Side-chain swaps in a minibinder against uroporphyrin-III C-methyltransferase

Target, uroporphyrin-III C-methyltransferase: MPNIELKRIYEEPQKTDGFRILVDKLWPRGIKKEDAAIDLWLKEIAPSDALRKWFDHDAQKWADFQKRYANELEEKNDLLDKIKEKAKEQKVTLLFASKETEHNNAVALLNILHHRTQ

Starting minibinder, 67 residues: QSLEENFEELEKELQEVLENHEQTEQDAIDWALQVADDTGQKKYAPKYAKLGAKIFKETEKRKKAAQ

Computed backbone of the complex, before any changes:
Amino acid sequence: MPNIELKRIYEEPQKTDGFRILVDKLWPRGIKKEDAAIDLWLKEIAPSDALRKWFDHDAQKWADFQKRYANELEEKNDLLDKIKEKAKEQKVTLLFASKETEHNNAVALLNILHHRTQ
Amino acid sequence: QSLEENFEELEKELQEVLENHEQTEQDAIDWALQVADDTGQKKYAPKYAKLGAKIFKETEKRKKAAQ
């Protein structure tokens, strides 16, 4: 079972979060570096600028967004492996800033990680 | 809050982000555009985009001068 969970970075950090990875490309507004409690900022795994702007949080594009993001990640297996290997050692929490909690890059990333662990 | 006050706050916060974290020029532009959206000033998006790019370029010049 995946030892990977999702959390908005604006929620209070907890020790039960385990290893905390920020997966957004942009640094979250209003969060100081010393307060973020981020163990790893893996910004290179985030969707491309073009994909993010095309999606613009449009729920009608969600299925296509996930497909396009998965295609982008085909060349980034080293980054996916980094997350998977850490998750073998401890719980991993993927952090994101978006107020849209159901249709965002972190949810898509988790879905992609689940499909590729088959 | 006035457009000028938003721009002053944006400049301070984005400069801090760029000094502490690696970001591209497009990231800085997009960061500034998020401020416009968050503060209800999307109609000024072109001004915010120009400011983000300007802050990026000025920060990069300052980093080079300090080397």
């Amino acid at each position: 079972m995946p030892n990977i969970e999702l959390k908005r970075i604006y929620e209070e950090p907890q020790k039960t979060d385990g290893f905390r990875i920020l997966v957004d490309k942009l640094w979250p507004r209003g969060i100081k570096k010393e307060d973020a409690a981020i163990d790893l900022w893996l910004k290179e795994i985030a969707p491309s600028d073009a994909l993010r702007k095309w999606f613009d949080h449009d729920a009608q594009k969600w299925a296509d967004f996930q497909k396009r993001y998965a295609n982008e990640l085909e060349e980034k297996n080293d980054l996916l492996d980094k997350i998977k290997e850490k998750a073998k050692e401890q719980k991993v929490t993927l952090l994101f800033a978006s107020k849209e909690t159901e249709h965002n890059n972190a949810v898509a990333l988790l879905n992609i990680l689940h499909h590729r662990t088959q | 809050q006035s457009l000028e006050e938003n721009f002053e706050e944006l400049e301070k916060e984005l400069q801090e982000v760029l000094e502490n974290h690696e970001q591209t020029e497009q990231d800085a532009i997009d960061w500034a555009l998020q401020v416009a959206d968050d503060t209800g000033q999307k109609k000024y998006a072109p001004k915010y985009a120009k400011l983000g790019a300007k802050i990026f370029k000025e920060t990069e010049k300052r980093k080079k001068a300090a080397q």

The site centred on a target loop running from K25 to I31, which includes W27, R29 and G30. Around it lay the target's strand residue W41 and helical residues K33, K43, D49, R52 and K53, making a largely positive surface with aromatic patches. The binder faced it with helix 1, helix 2 and the loop between them. Nothing was measured experimentally; all structures and binding effects were computed. Each design was made from the current lead, initially the starting sequence.

Carrying E13N/D27E, the binder was predicted to interact with the target far more weakly than the starting design. E13 in helix 1 had hydrogen-bonded to the backbone of target G30, while D27 in helix 2 had formed a salt bridge with target K25 and rested against target L26. The variant could not be placed reliably. One swap shortened and neutralised an acid and the other lengthened one, so either could have been responsible.

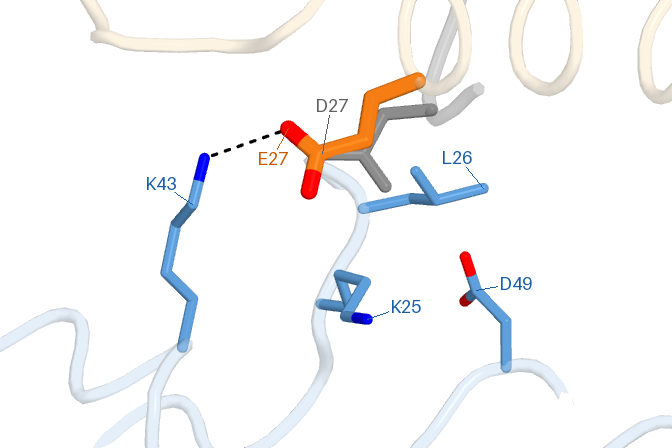
D27E near target K25, L26, K43 and D49, with the old side chain in gray, the new one in orange and target residues in blue. Here and below, any dashes link polar atoms that lie close in one sampled model; only those that persist from model to model count as bonds in the text.

In the E16Y/V35A variant, modelled binding was stronger than in the starting design. E16 in helix 1 had lacked a steady partner, whereas Y16 lay against target K32 and hydrogen-bonded to target E34 and the backbone of target K33. In helix 2, A35 touched target R29 as valine had. Binder Q23 lost its hydrogen bond to the backbone of target W27. Neither swap could be credited alone, and both were carried forward in the current lead.

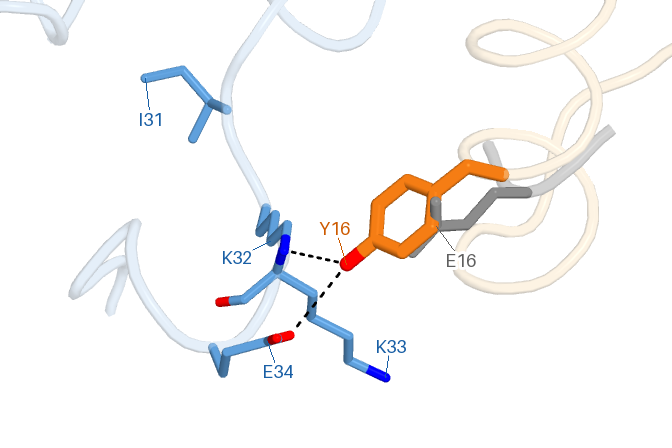
E16Y beside target I31, K32, K33 and E34.

E13S, within the binding region, strongly disfavored predicted binding. Glutamate had lain along target R29 and reached the backbone of target G30; with serine, no dependable arrangement of the complex emerged. This single swap suggested that position 13 needed the reach of glutamate, its charge, or both.

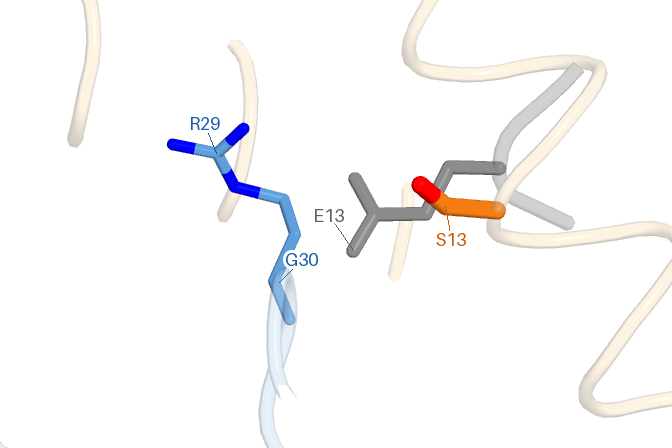
E13S with target R29 and G30.

Note on H21E: computed binding went down. H21, in the binder's loop, had nestled against target W27, K33 and W41. Glutamate still touched target K33 and W41 and added a salt bridge to that lysine, but lost target W27. The new charge pair apparently did not make up for the fit of a ring against the tryptophan.

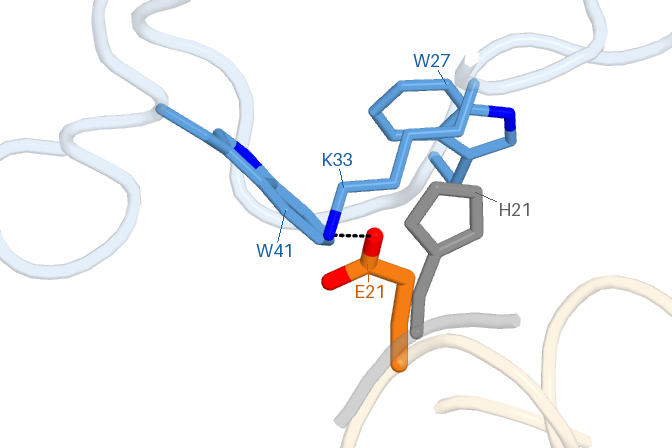
H21E among target W27, K33 and W41.

With A35F/D38L, the binder's modelled interaction was far weaker than that of the current lead. F35 stayed against target R29, but L38, also in helix 2, gave up the aspartate's salt bridge to that arginine and found no lasting partner. Binder E9 and E13 paired with target R29 instead, while E13 lost its hydrogen bond to target G30 and binder D30 lost its salt bridge to target K53. Placing hydrophobic groups beside the arginine seemed to have reorganised the polar contacts.

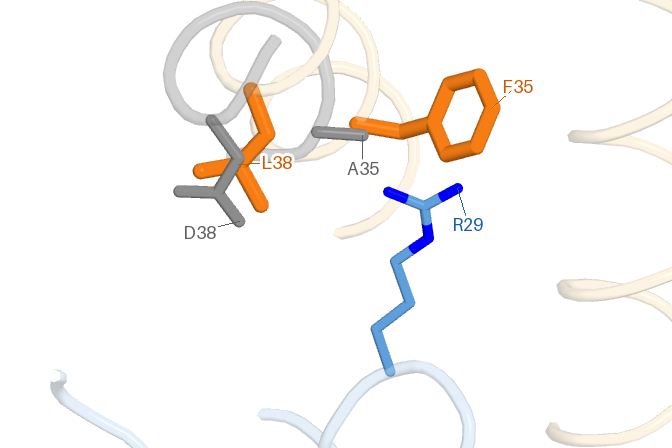
A35F/D38L around target R29.

In the E13Y/W31D variant, binding was expected to be much weaker than in the current lead. Binder E13 and W31 had both leaned on target R29, and had hydrogen-bonded to the target backbone at G30 and W27 respectively. No trustworthy placement was found afterwards. Replacing both side chains probably loosened the hold on the target loop, though their shares could not be separated.

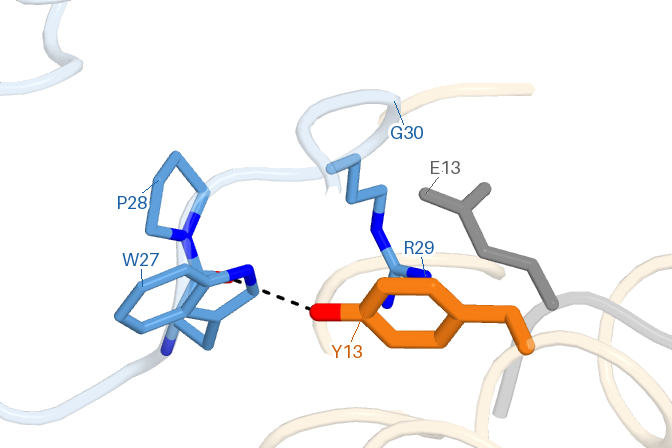
E13Y beside target W27, P28, R29 and G30.

Y16F, in helix 1, heavily disfavored computed binding. Phenylalanine lacks only the tyrosine hydroxyl, yet it kept none of the contacts with target K32, K33 and E34. The hydroxyl may have been what held an aromatic ring against this charged patch, leaving the bare ring as bulk without a partner.

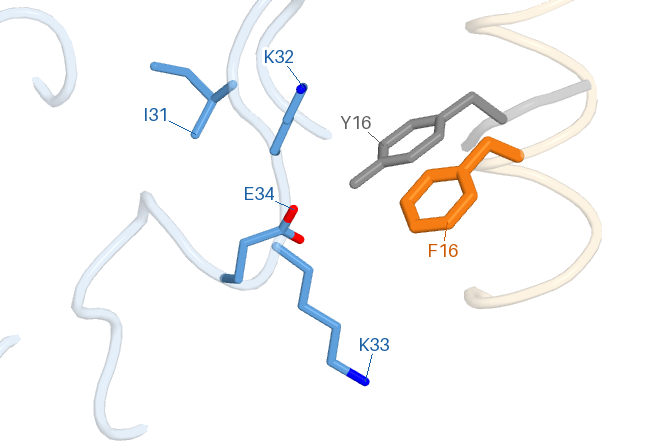
Y16F near target I31, K32, K33 and E34.

Note on A35D/D37Y: predicted binding fell. D35 kept the contact with target R29 and added a salt bridge to it. Binder position 37, previously without a steady partner, now laid a tyrosine against target H57. These gains along helix 2 did not explain the decline, although aspartate's poor helix-forming tendency was a possible cost.

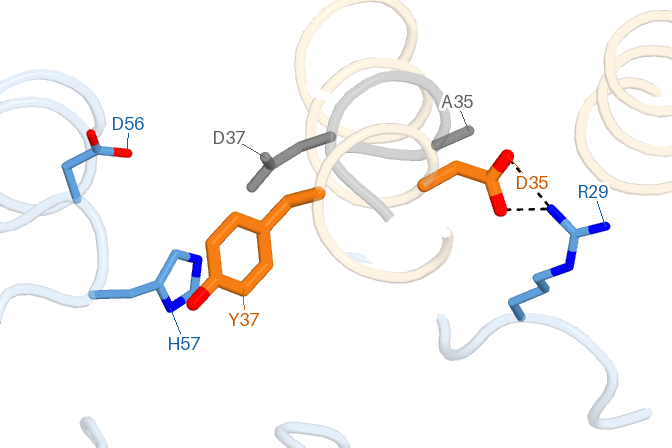
A35D/D37Y with target R29, D56 and H57.

Carrying A35F alone, the binder formed a predicted interaction that roughly matched that of the current lead. F35 touched target R29, binder E9 and E13 gained salt bridges to it, and E13 lost its hydrogen bond to target G30, changes that may have offset one another. A35 was retained. Since A35F/D38L had fared far worse from the same lead, the comparison pointed to D38L as the costly swap, at least alongside F35.

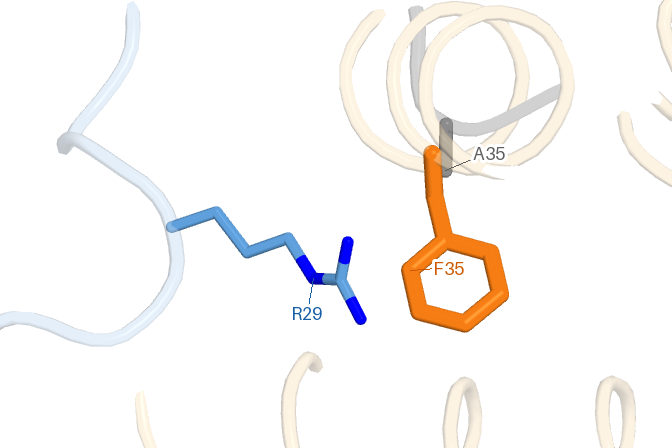
A35F next to target R29.

In the Q23N/K61A variant, computed binding was stronger than in the current lead. Q23 in the binder's loop had grazed target K25, L26, W27, W41 and K43, while the shorter N23 only brushed target K43. Binder D27 gained a salt bridge to that lysine and lost contact with target L26. Position 61, in helix 3, had no steady target contact before or after. The new salt bridge may have helped, but neither swap was tested alone. This design became the current lead.

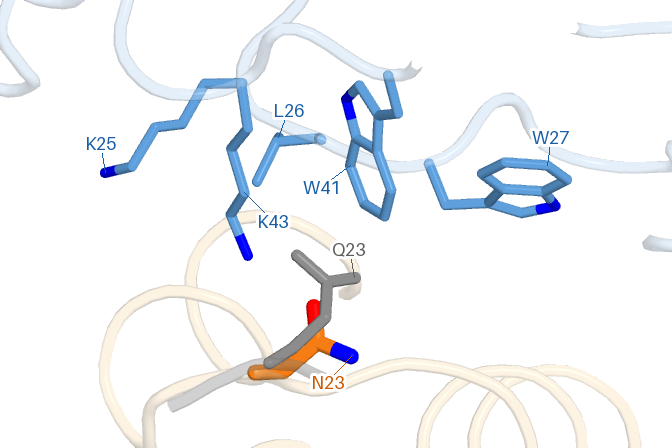
Q23N near target K25, L26, W27, W41 and K43.

Q26M/D30R, on the binding face of helix 2, disfavored modelled binding. Position 26 made only glancing contact either way. D30 had formed salt bridges with target R52 and K53 while sitting near the like-charged target D49. R30 paired with that aspartate, but lost the earlier bridges and brought positive charge close to target K25 and R52. An acid seemed better suited to this mostly basic patch, though Q26M could also have contributed.

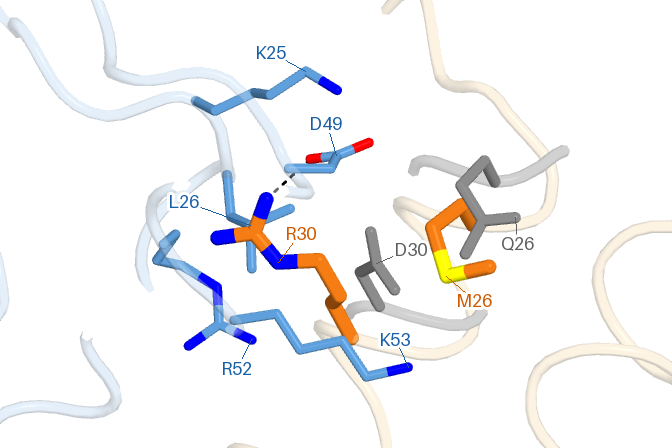
Q26M/D30R with target K25, L26, D49, R52 and K53.

Note on N23T/W31Y: predicted binding stayed about level. T23 had no steady partner, and Y31 remained against target R29 without tryptophan's hydrogen bond to the backbone of target W27. Binder E13 traded its hydrogen bond to target G30 for a salt bridge to target R29, and binder D27 traded its bridge to target K43 for contact with target L26. A different aromatic ring appeared tolerable in this combination, but the current lead was kept.

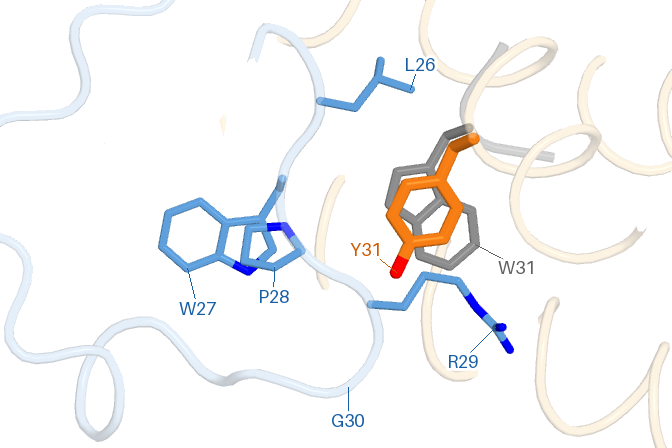
W31Y along target L26, W27, P28, R29 and G30.

With E22Y/D38L, the binder was expected to hold the target far more weakly than the current lead did. E22 in the loop had hydrogen-bonded through its backbone to target K43, and D38 had paired with target R29. The new complex was too uncertain to read. Because a backbone bond need not depend on the side chain, and D38L had already looked costly, losing the aspartate was the likelier cause, though E22Y was not cleared.

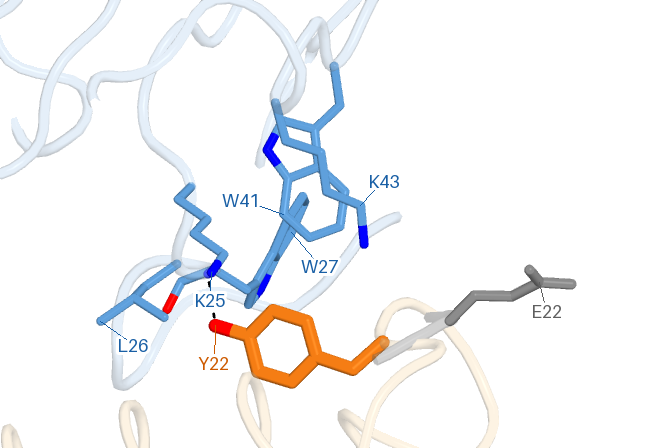
E22Y near target K25, L26, W27, W41 and K43.

In the Y16V variant, predicted binding was stronger than in the current lead. Valine gave up the tyrosine's contacts with target K32, K33 and E34 and made no steady ones of its own, but binder N20, a helical turn away, settled against target K33. The tyrosine's hydrogen bonds were therefore dispensable. A small side chain may have left room for N20 in a way that phenylalanine had not, although Y16F was tested on an earlier lead. V16 was carried forward in the current lead.

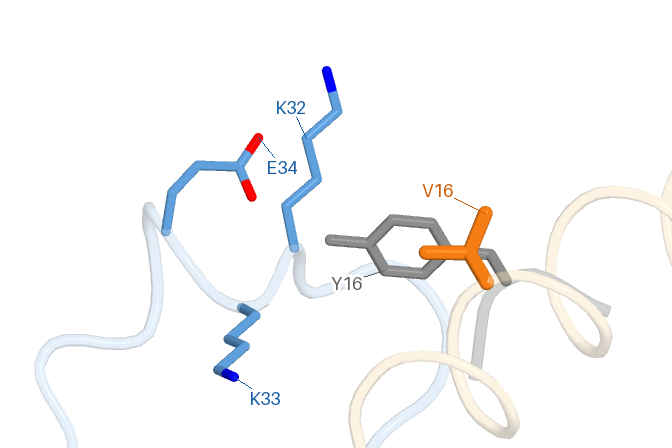
Y16V beside target K32, K33 and E34.

H21A/W31Y, within the binding region, sharply disfavored computed binding. A21 retained target W41 but lost target W27 and K33, and binder N20 also came off that lysine. Y31 touched target W27 and R29 without the former backbone hydrogen bond. Binder E13 switched from lying against target R29 to bridging with it, and binder Q34 moved against it too. Given the earlier tolerance of W31Y alongside N23T, removing the histidine ring was the more plausible cause, though it was not isolated.

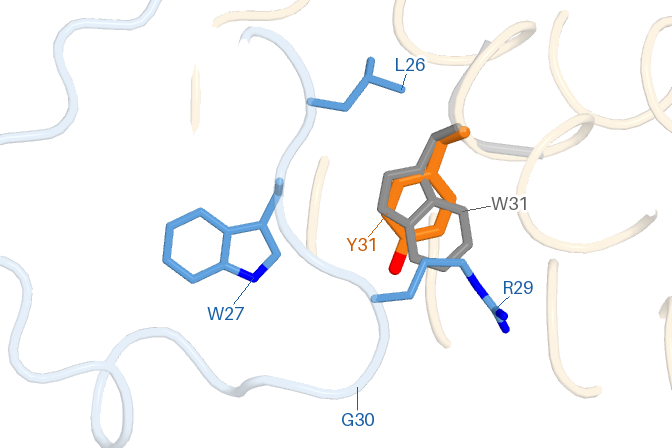
W31Y with target L26, W27, R29 and G30.

Note on V17A: modelled binding dropped steeply. V17 in helix 1 had sat against target W27, and the alanine variant found no convincing position on the target. Valine's branched side chain probably supplied hydrophobic cover for the tryptophan that a lone methyl group could not.

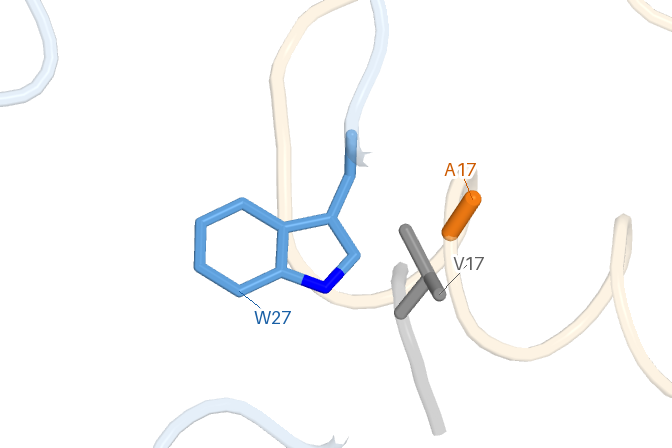
V17A next to target W27.

Carrying A35F, now alongside V16, N23 and A61, the binder formed a predicted interaction far weaker than that of the current lead. As before, F35 touched target R29, binder E9 and E13 bridged to it, and E13 lost its hydrogen bond to target G30. This time binder D38 also lost its salt bridge to target R29. That further loss could explain why a swap that was neutral in one background was costly in another.

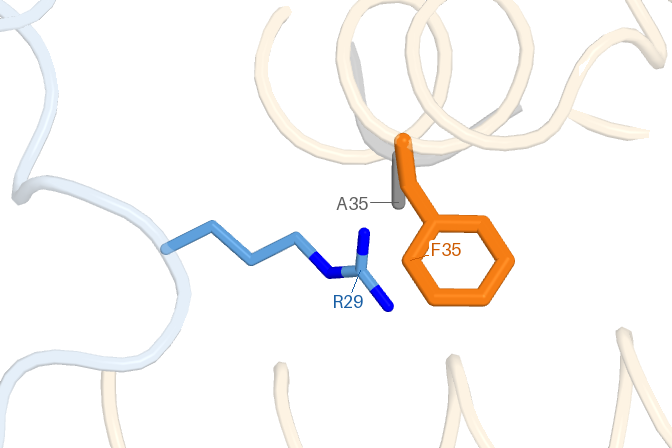
A35F beside target R29.

In the E13I/N23D variant, computed binding was much weaker than in the current lead. E13 had engaged target R29 and the backbone of target G30, whereas N23 had only skimmed target W41 and K43. No reliable binding geometry emerged. Isoleucine's side chain can neither hydrogen-bond nor pair with arginine, so the result fitted the earlier losses at position 13, without excluding a part for N23D.

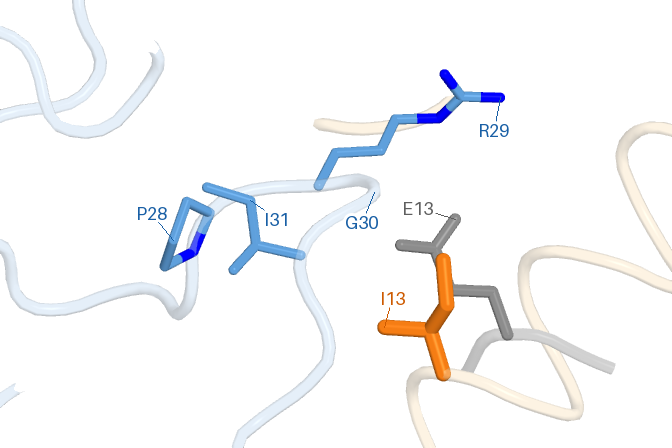
E13I near target P28, R29, G30 and I31.

N20E/D27Q, at the interface, strongly disfavored predicted binding. E20 still touched target K33 but put negative charge near target E34. Q27 stayed against target L26 while losing the salt bridges to target K25 and K43. Added repulsion and lost charge pairing were both plausible contributors.

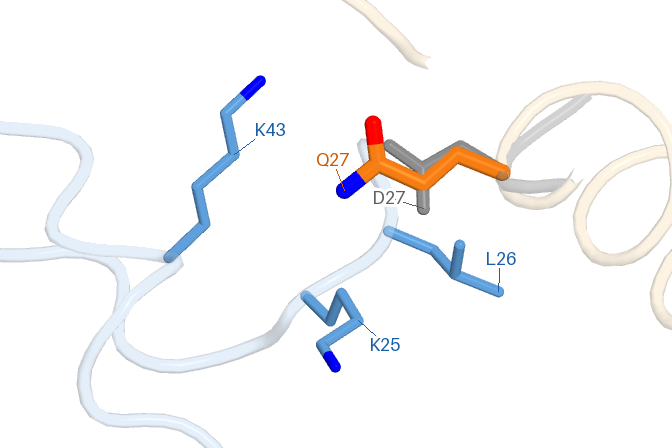
D27Q with target K25, L26 and K43.

The best design overall was the lead produced by Y16V, which differed from the start by E16V/Q23N/V35A/K61A. It was predicted to bind far better than the starting design, and its interface was modelled with confidence.

Final minibinder: QSLEENFEELEKELQVVLENHENTEQDAIDWALQAADDTGQKKYAPKYAKLGAKIFKETEARKKAAQ

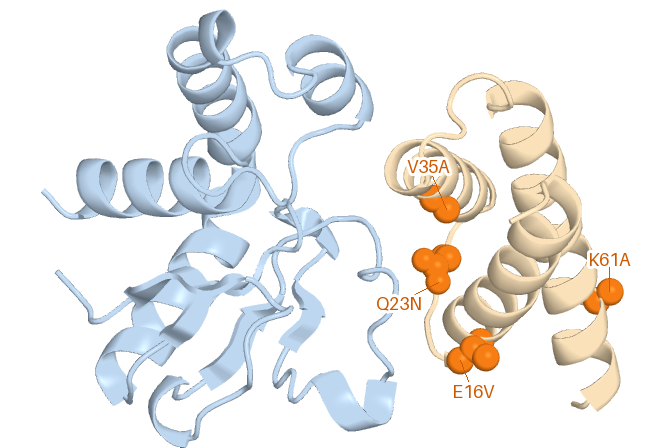
The whole final complex, with the target in pale blue, the binder in pale orange and the side chains that differ from the start as orange spheres.

Taken together, the predictions favored a binder that met the target's basic residues with acids: E13 reaching target R29 and the G30 backbone, D38 pairing with target R29, D27 with target K25 and K43, and D30 with target R52 and K53. They also favored close cover of target W27, with branched hydrophobic V17 against it and the H21 ring touching it along with target K33 and W41. Binder position 31 suited an aromatic residue against target R29, and tryptophan added a hydrogen bond to the target W27 backbone. The backbone of binder E22 held target K43.

Around that core, the predictions favored modest side chains on the binder: valine at 16, asparagine at 20 and 23, and alanine at 35, although N23 and A35 each arrived with another swap. They argued against replacing E13 or H21, shrinking V17, removing the negative charge at 27, 30 or 38, and placing phenylalanine at 16 or, in the final background, at 35. Several of these cautions rested on paired swaps. An added salt bridge was no guarantee of better predicted binding, especially when it displaced an existing contact.